# Shaping a nanobody against RhaR

How does a binder hold a surface where oily side chains lie among polar ones? It must cover the hydrophobic groups while supplying partners for any polar atoms it takes away from water. That is the problem at this site on RhaR, an HTH-type transcriptional activator from Pseudomonadota, where helices and adjoining loops present leucines and aromatic rings beside glutamine and glutamate.

Target sequence: MSGSEGRFAEVLAGVTASLGQAHSIDALAERAAMSRRNFTRHFRQATGTSFKQWLLNQRLAHAQGLLEKSAASIDVVAQEAGFGTALSLRQHFRAHLQTSPSAYRKLFRQQLGPVGES

Starting nanobody: QVQLVESGGGSVQAGGSLRLSCAASGYTSGIFLMAWFRQAPGKGDERVAVISRNTGGTNYADSVKGRFTISQDNAKNTVYLQMNSLKPEDTALYYCASASVSPSGTMEINWGQGTQVTVSS

Computed backbone of the complex, before any changes:
Amino acid sequence: MSGSEGRFAEVLAGVTASLGQAHSIDALAERAAMSRRNFTRHFRQATGTSFKQWLLNQRLAHAQGLLEKSAASIDVVAQEAGFGTALSLRQHFRAHLQTSPSAYRKLFRQQLGPVGES
Amino acid sequence: QVQLVESGGGSVQAGGSLRLSCAASGYTSGIFLMAWFRQAPGKGDERVAVISRNTGGTNYADSVKGRFTISQDNAKNTVYLQMNSLKPEDTALYYCASASVSPSGTMEINWGQGTQVTVSS
Repeated sequence: MSGSEGRFAEVLAGVTASLGQAHSIDALAERAAMSRRNFTRHFRQATGTSFKQWLLNQRLAHAQGLLEKSAASIDVVAQEAGFGTALSLRQHFRAHLQTSPSAYRKLFRQQLGPVGES
Repeated sequence: QVQLVESGGGSVQAGGSLRLSCAASGYTSGIFLMAWFRQAPGKGDERVAVISRNTGGTNYADSVKGRFTISQDNAKNTVYLQMNSLKPEDTALYYCASASVSPSGTMEINWGQGTQVTVSS
């Protein structure tokens, strides 16, 4: 279980461990010993989605976890999950969950129901 | 839209266990939270447990911590509530709820009809 498949898996594990950092397809492909074209094709075959969409999904899930488990401010959540700013986090949260990070935190912790009904 | 159907309710002696299921159908790809609620006679609604579809993170009412466990099987669009060490005060109509993003792009809350749990002393 070595060679390019092992390098690819190591590259993905590295991205998942450092979601707060910038990642480029070219740098990741180089680390996997692949051309950009082969990396992109292989990535879609292995994960079912593009690298950019996959990374966004990972970052959203990480932000959700921080909101669920901690009282960290929205600014801290955005920075730790790799969105940089609270504005960016709010924009992606609205695009994918149609709610704000703070409203998500409330909904998870207390208020999935009638009022409150919810 | 999302439809929710509960099953697994019934009668059990105090100290016993039951496992409830909530199957989601319809537009399920937008669901991001699922929860169990209960309504006991003469009481208002209580959220018992919630689970996040993306993270698997859970939260519980203090009244059930350590006795109830929410879990999910996303491939089946189903959440479960394992209820152990049941008490007469757990007697209630149990129903599930979902929070989802609708096809029109708005957040929706959907409710099931419920399944009765009766715990006798």

Every structure and binding effect here comes from computation, not measurement. Numbering is sequential along each chain, without an antibody numbering scheme. Replacements are always in the nanobody, whose binding loops are CDR1, CDR2 and CDR3. Each variant is compared with the parent, the best design so far.

## Ala99Gly

What does removing a methyl group from CDR3 do?

Prediction: Ala99Gly is a much poorer predicted binder. The alanine only grazes target Leu112, yet with glycine the complex cannot be modelled reliably. So faint a contact hardly explains this; added backbone freedom may unsettle the loop.

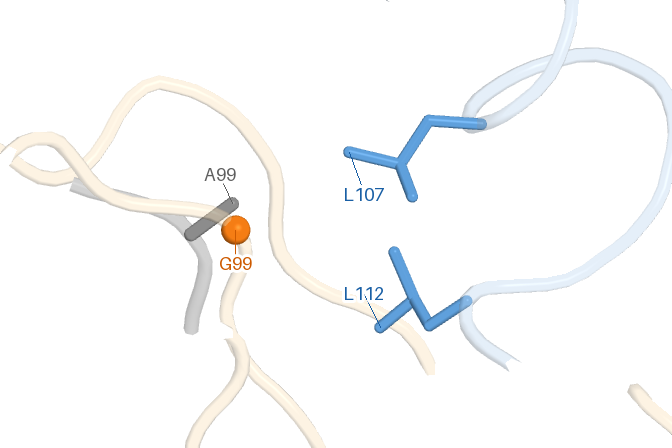
Ala99Gly near target Leu107 and Leu112, with the old side chain gray, the new one orange and target residues blue. The close-ups each come from a single predicted structure, whose polar contacts are dashed; the discussion ignores those that don't recur across predictions.

## Leu33Phe

How does a ring compare with leucine in CDR1?

Prediction: Leu33Phe is a better predicted binder and becomes the parent. Both side chains lie against target Tyr104, Leu107 and Phe108, but the broad ring probably fills this hydrophobic patch more fully. The binder's Asn59 also gains a hydrogen bond to the target's Phe108 backbone, while its Arg47 loses packing against target Gln110.

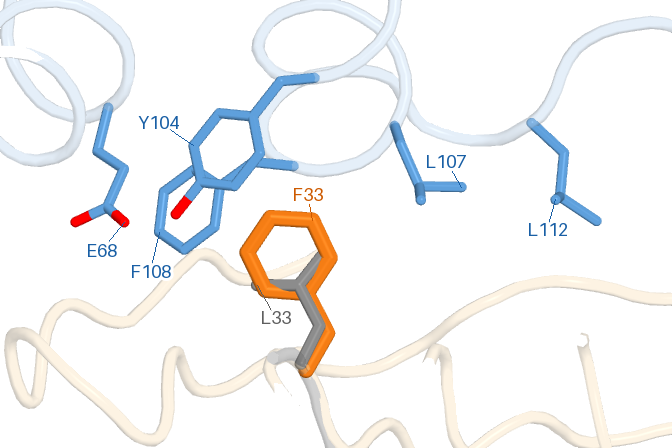
Leu33Phe with target Tyr104, Leu107 and Phe108.

## Thr106Ser

Does this CDR3 threonine need its methyl group?

Prediction: Thr106Ser leaves predicted binding about level, so threonine stays. Its faint contact with target Gln98 disappears, as does packing between binder Ser52 and target Phe108. Neither seems to matter much here.

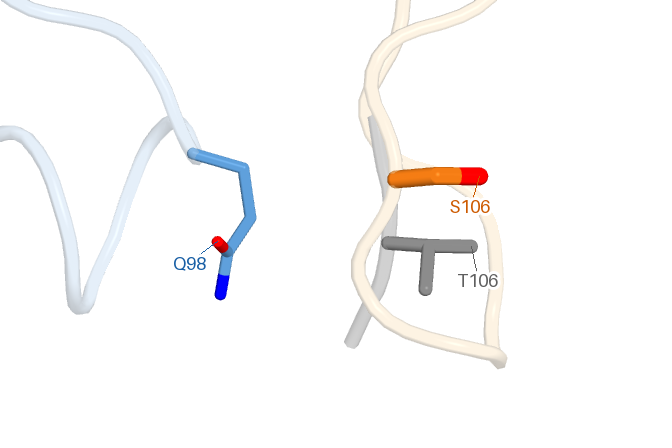
Thr106Ser beside target Gln98.

## Phe33Ile

What if a branched side chain replaces the CDR1 ring?

Prediction: Phe33Ile is a poorer predicted binder. Isoleucine still meets target Tyr104, Leu107 and Phe108. With leucine also trailing phenylalanine, the inference is that this patch rewards the size or flatness of a ring beyond simple oiliness.

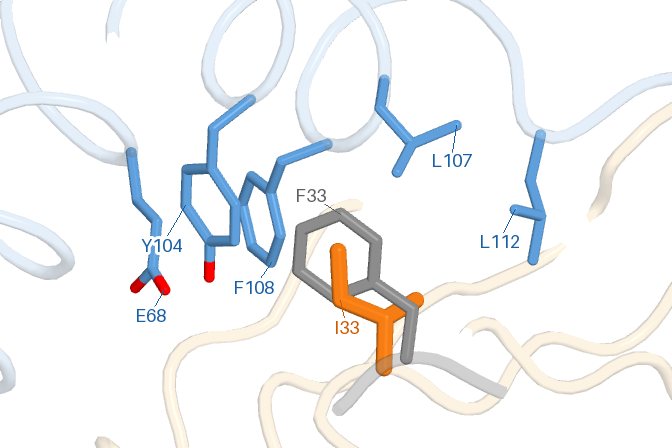
Phe33Ile with target Tyr104, Leu107 and Phe108.

## Val101Leu

What does one more carbon do at this CDR3 position?

Prediction: Val101Leu yields a much poorer predicted binder. Valine rests against target Leu97 and Gln98, whereas the leucine variant has no dependable placement. Both are hydrophobic, so the longer reach may be more than the space allows.

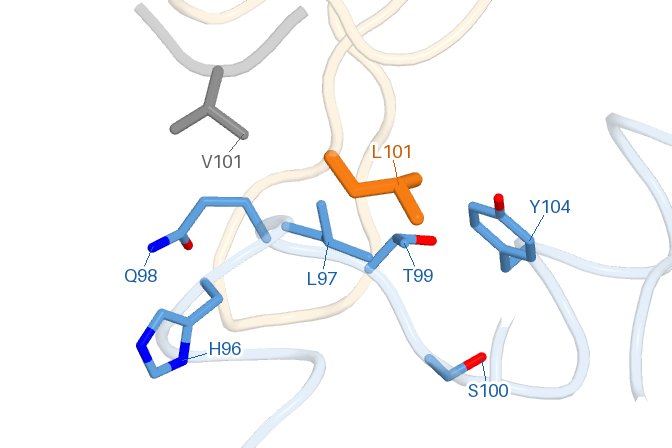
Val101Leu overlaid on the parent's pose, near target Leu97 and Gln98.

## Thr58Trp

How does CDR2 respond to a large aromatic residue here?

Prediction: Thr58Trp makes a poorer predicted binder. Tryptophan, like threonine, merely skims target Phe108. Binder Phe33 gains contact with target Leu112, but binder Asn59 loses its packing and backbone-directed hydrogen bond at Phe108, and binder Arg47 loses its bond to the target's Leu107 backbone. The bulk seems to disturb nearby contacts.

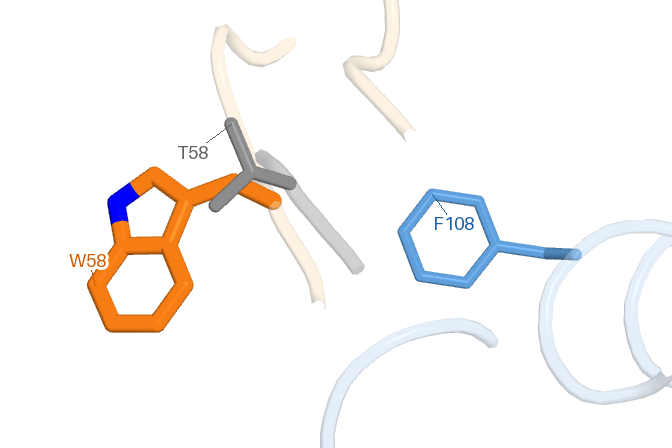
Thr58Trp beside target Phe108.

## Thr58Asn

What about a small amide in the same place?

Prediction: Thr58Asn is also a poorer predicted binder. Contact with target Phe108 stays marginal. Binder Arg47 regains packing against target Gln110, but binder Asn59 loses its hydrogen bonds to the backbone of target Phe108 and Arg109. Both replacements disturb Asn59, suggesting that the branched threonine helps position its neighbor.

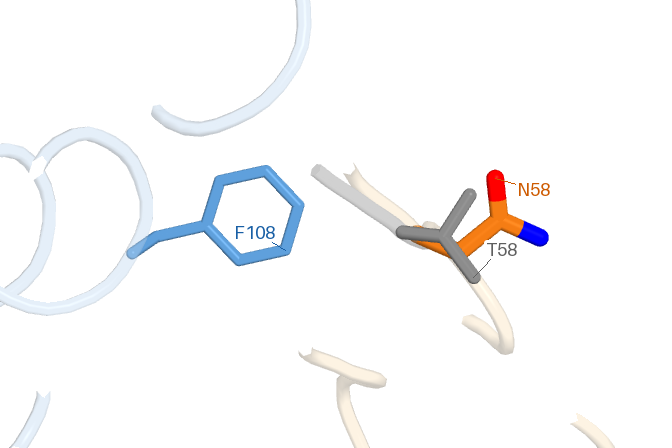
Thr58Asn beside target Phe108.

## Ser52Lys

What happens when this CDR2 serine becomes positively charged?

Prediction: With Ser52Lys, the nanobody is a much poorer predicted binder. Serine hydrogen-bonds to target Glu68 and nestles against Phe108. Lysine could in principle pair with the glutamate, but no trustworthy complex emerges, perhaps because it is too long.

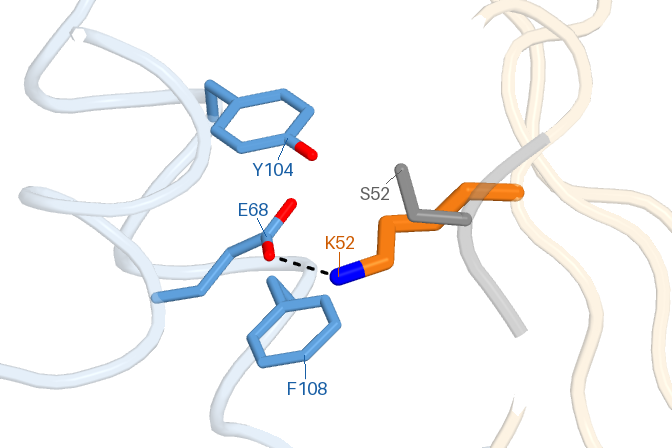
Ser52Lys with target Glu68, Tyr104 and Phe108.

## Gly57Tyr

What follows from giving this CDR2 glycine an aromatic side chain?

Prediction: Gly57Tyr is a much poorer predicted binder than this parent. Glycine lightly brushes target Glu68 and Phe108. The tyrosine variant cannot be placed with confidence, and the contacts do not show why.

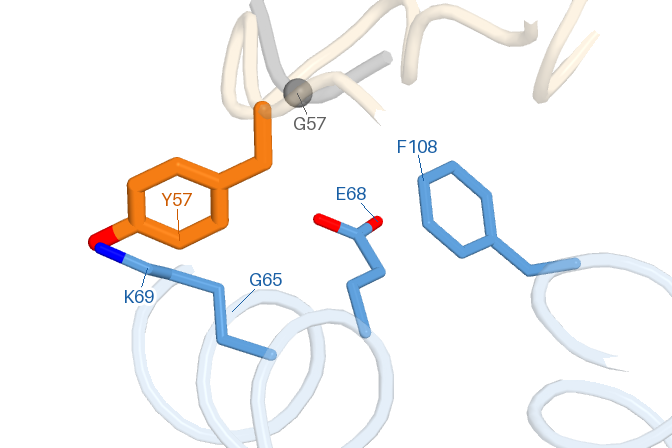
Gly57Tyr near target Glu68, Lys69 and Phe108.

## Ser52Phe

How does a hydrophobic ring fare in place of serine?

Prediction: Ser52Phe gives a much poorer predicted binder, with no reliable binding arrangement. Phenylalanine cannot make serine's hydrogen bond to target Glu68, and it probably crowds the space beside target Phe108.

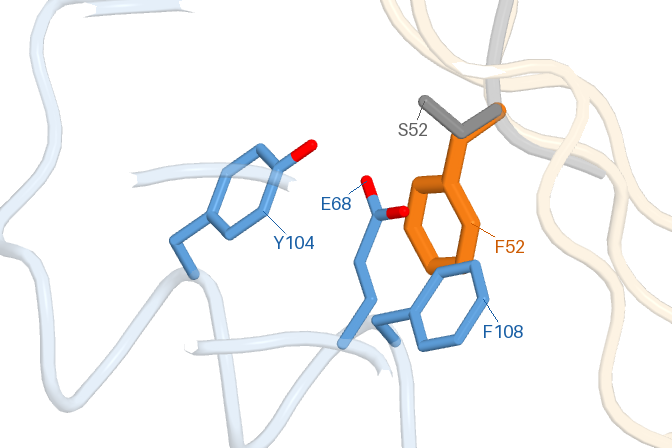
Ser52Phe overlaid on the parent's pose, with target Glu68, Tyr104 and Phe108.

## Ser52Asp

And a short, negatively charged side chain?

Prediction: Ser52Asp, too, is a much poorer predicted binder, and its placement is uncertain. Aspartate would face the like charge of target Glu68 with no hydroxyl to donate. Together, the replacements here suggest a need for a small, neutral hydrogen-bond donor.

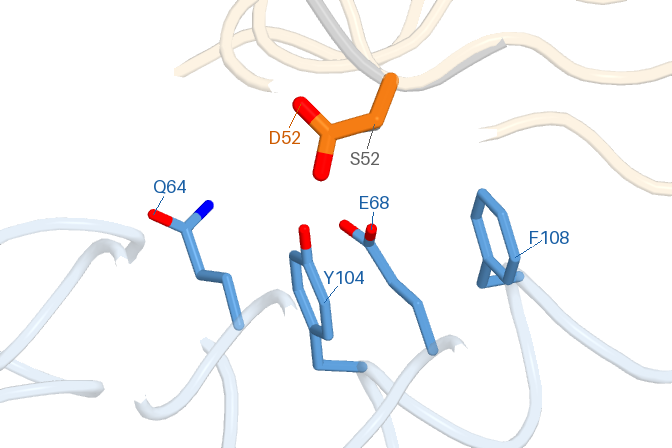
Ser52Asp overlaid on the parent's pose, near target Gln64, Glu68 and Phe108.

## Ala99Tyr

What does enlarging this CDR3 alanine do?

Prediction: Ala99Tyr produces a better predicted binder and is carried forward alongside Phe33. In the parent, alanine scarcely reaches target Leu107, whereas tyrosine packs against it. The ring likely covers hydrophobic surface that a methyl group leaves exposed.

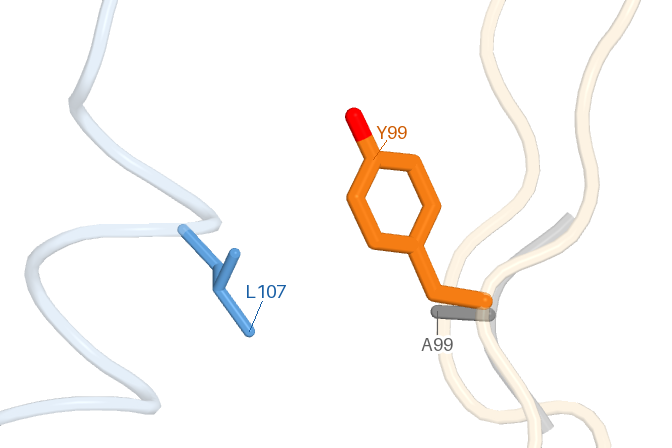
Ala99Tyr beside target Leu107.

## Val101Pro

How does CDR3 respond to a constrained backbone?

Prediction: Val101Pro is a better predicted binder and joins the parent. Proline keeps valine's contacts with target Leu97 and Gln98. In addition, the backbones of binder Ser102, Thr106 and Met107 now hydrogen-bond to Gln98, with Met107 bonding to its backbone. Compact like valine but more rigid, proline plausibly sets the loop in a shape that presents these groups.

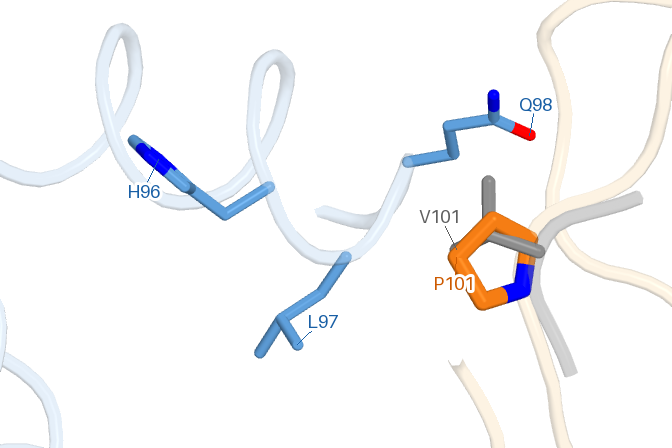
Val101Pro with target His96, Leu97 and Gln98.

## Gly57Tyr in the current parent

How does this replacement behave alongside Ala99Tyr/Val101Pro?

Prediction: This time Gly57Tyr is an about equal predicted binder, and glycine stays. Tyrosine lies against target Glu68 and Lys69, in place of glycine's faint contacts, without net benefit. The revised CDR3 may make the complex more tolerant, so an outcome on one parent need not transfer to another.

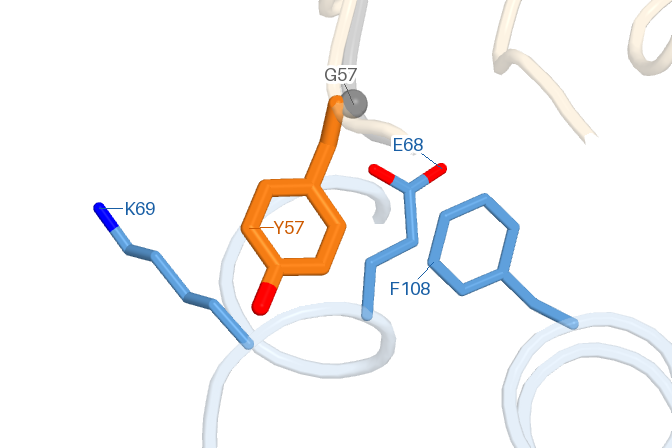
Gly57Tyr with target Glu68, Lys69 and Phe108.

## Ile109Val

What does trimming this CDR3 isoleucine change?

Prediction: Ile109Val is neither a better nor a poorer predicted binder, and is not kept. Isoleucine only glances off target Glu117, and valine has no lasting contact. The extra carbon appears to contribute little.

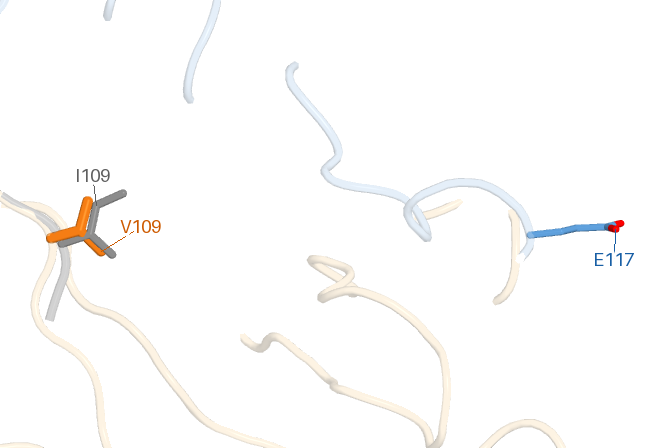
Ile109Val near target Glu117.

## Asn54Pro

What does proline do in place of this CDR2 amide?

Prediction: Asn54Pro is a comparable predicted binder, so the parent stands. Asparagine's hydrogen bond to target Gln64 gives way to a light touch. Water may replace that bond at little cost, or proline's rigidity may compensate.

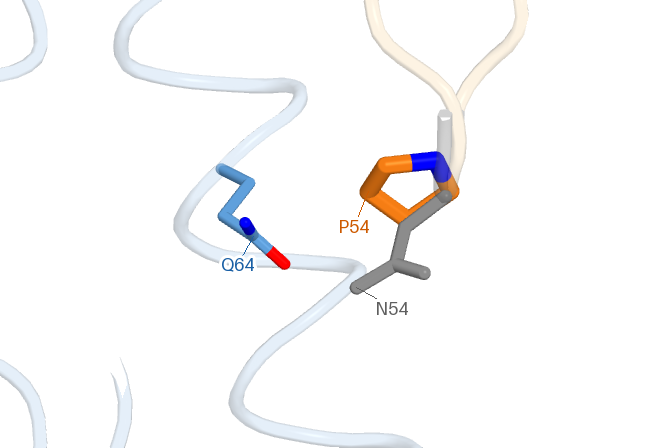
Asn54Pro beside target Gln64.

## Met107Leu

Are methionine and leucine interchangeable in CDR3?

Prediction: Met107Leu is a poorer predicted binder. Either side chain contacts the target's own Leu107, but the backbone bonds from binder residues 102, 106 and 107 to target Gln98 vanish. Binder Asn59 also loses its bond to the target's Arg109 backbone. Flexible, unbranched methionine may fit without displacing the loop.

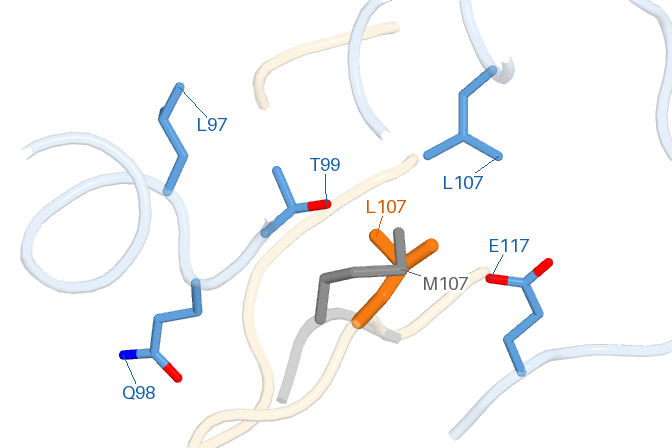
Binder Met107Leu with target Leu97, Gln98 and Leu107.

## Tyr99Asp

What if an acid replaces the CDR3 tyrosine?

Prediction: Tyr99Asp comes out as a much poorer predicted binder, with no credible complex. It removes the ring that covers target Leu107 and would put a charge near that oily side chain. Tyrosine leads alanine, while glycine and aspartate fare badly, consistent with a need for hydrophobic cover.

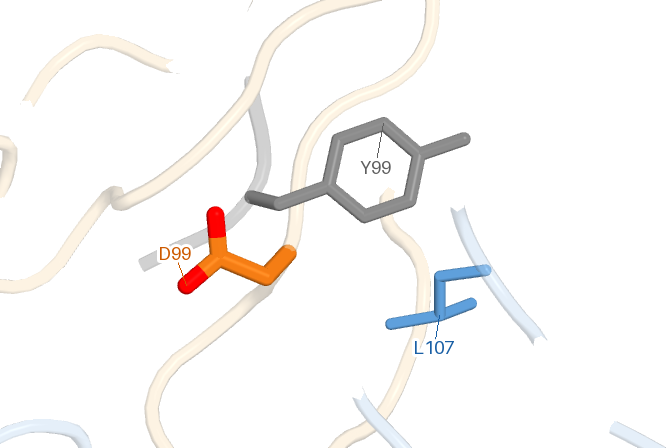
Tyr99Asp beside target Leu107.

## Gly105Leu

What does a hydrophobic side chain do at this CDR3 glycine?

Prediction: Gly105Leu is a much poorer predicted binder. Glycine sits at the fringe of target Gln98, while leucine contacts target Arg94, and binder Phe32 gains contact with target Thr99. However, binder Ser102 and Thr106 lose their backbone bonds to Gln98, and binder Asn59 loses its bond to the target's Arg109 backbone. The loop's shape may depend on glycine's small size or backbone freedom.

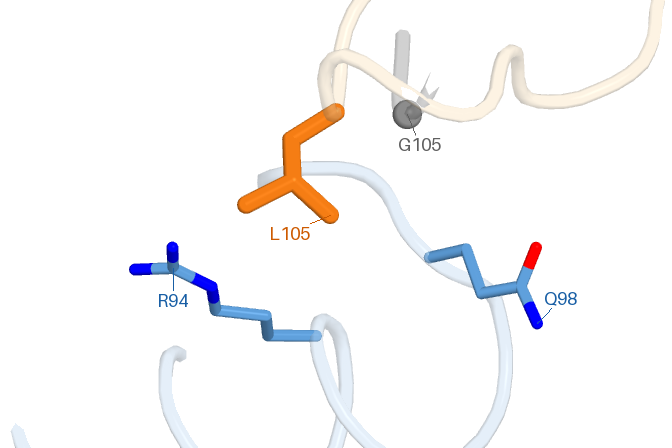
Gly105Leu near target Arg94 and Gln98, with the parent overlaid on the variant's pose.

## What this target wants

The best design carries Leu33Phe/Ala99Tyr/Val101Pro. It is a much better predicted binder than the starting nanobody, and its interface is modelled with confidence.

Final nanobody: QVQLVESGGGSVQAGGSLRLSCAASGYTSGIFFMAWFRQAPGKGDERVAVISRNTGGTNYADSVKGRFTISQDNAKNTVYLQMNSLKPEDTALYYCASYSPSPSGTMEINWGQGTQVTVSS

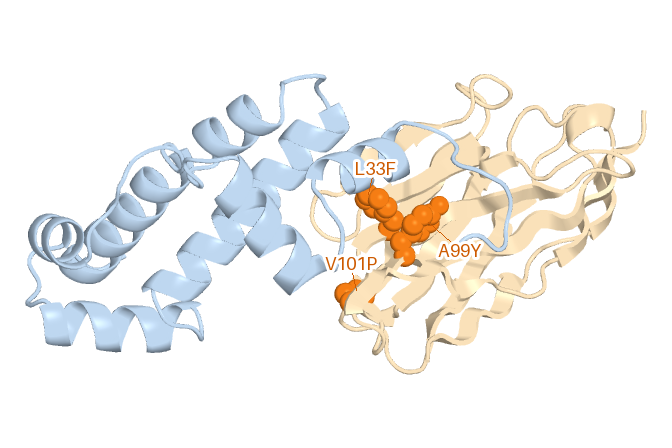
The whole final complex, with the target pale blue, the binder pale orange and side chains that differ from the start as orange spheres.

The predictions favor aromatic cover for the target's hydrophobic patch of Leu97, Tyr104, Leu107 and Phe108. Binder Phe33 and Tyr99 provide it, joined by Phe32, Val50 and Met107. In CDR3, they favor a compact, rigid Pro101, with Gly105 and Met107 retained, which appears to let the loop's backbone bond to target Gln98.

Around that patch, the modelled interface uses precisely placed polar groups. Binder Ser52 and Thr55 hydrogen-bond to target Glu68, while framework Arg47 and CDR2 Asn59 engage the target backbone between Leu107 and Gln111. Thr58 is best kept, apparently to support Asn59. Binder positions 54, 106 and 109 tolerate the replacements tried, while tolerance at 57 depends on the parent.

The predictions argue against bulk or charge at binder position 52, aliphatic substitutes for Phe33, glycine or aspartate at 99, and leucine at 101, 105 or 107. Added hydrophobic surface is favored where it meets the target's oily patch and leaves the surrounding hydrogen bonds in place.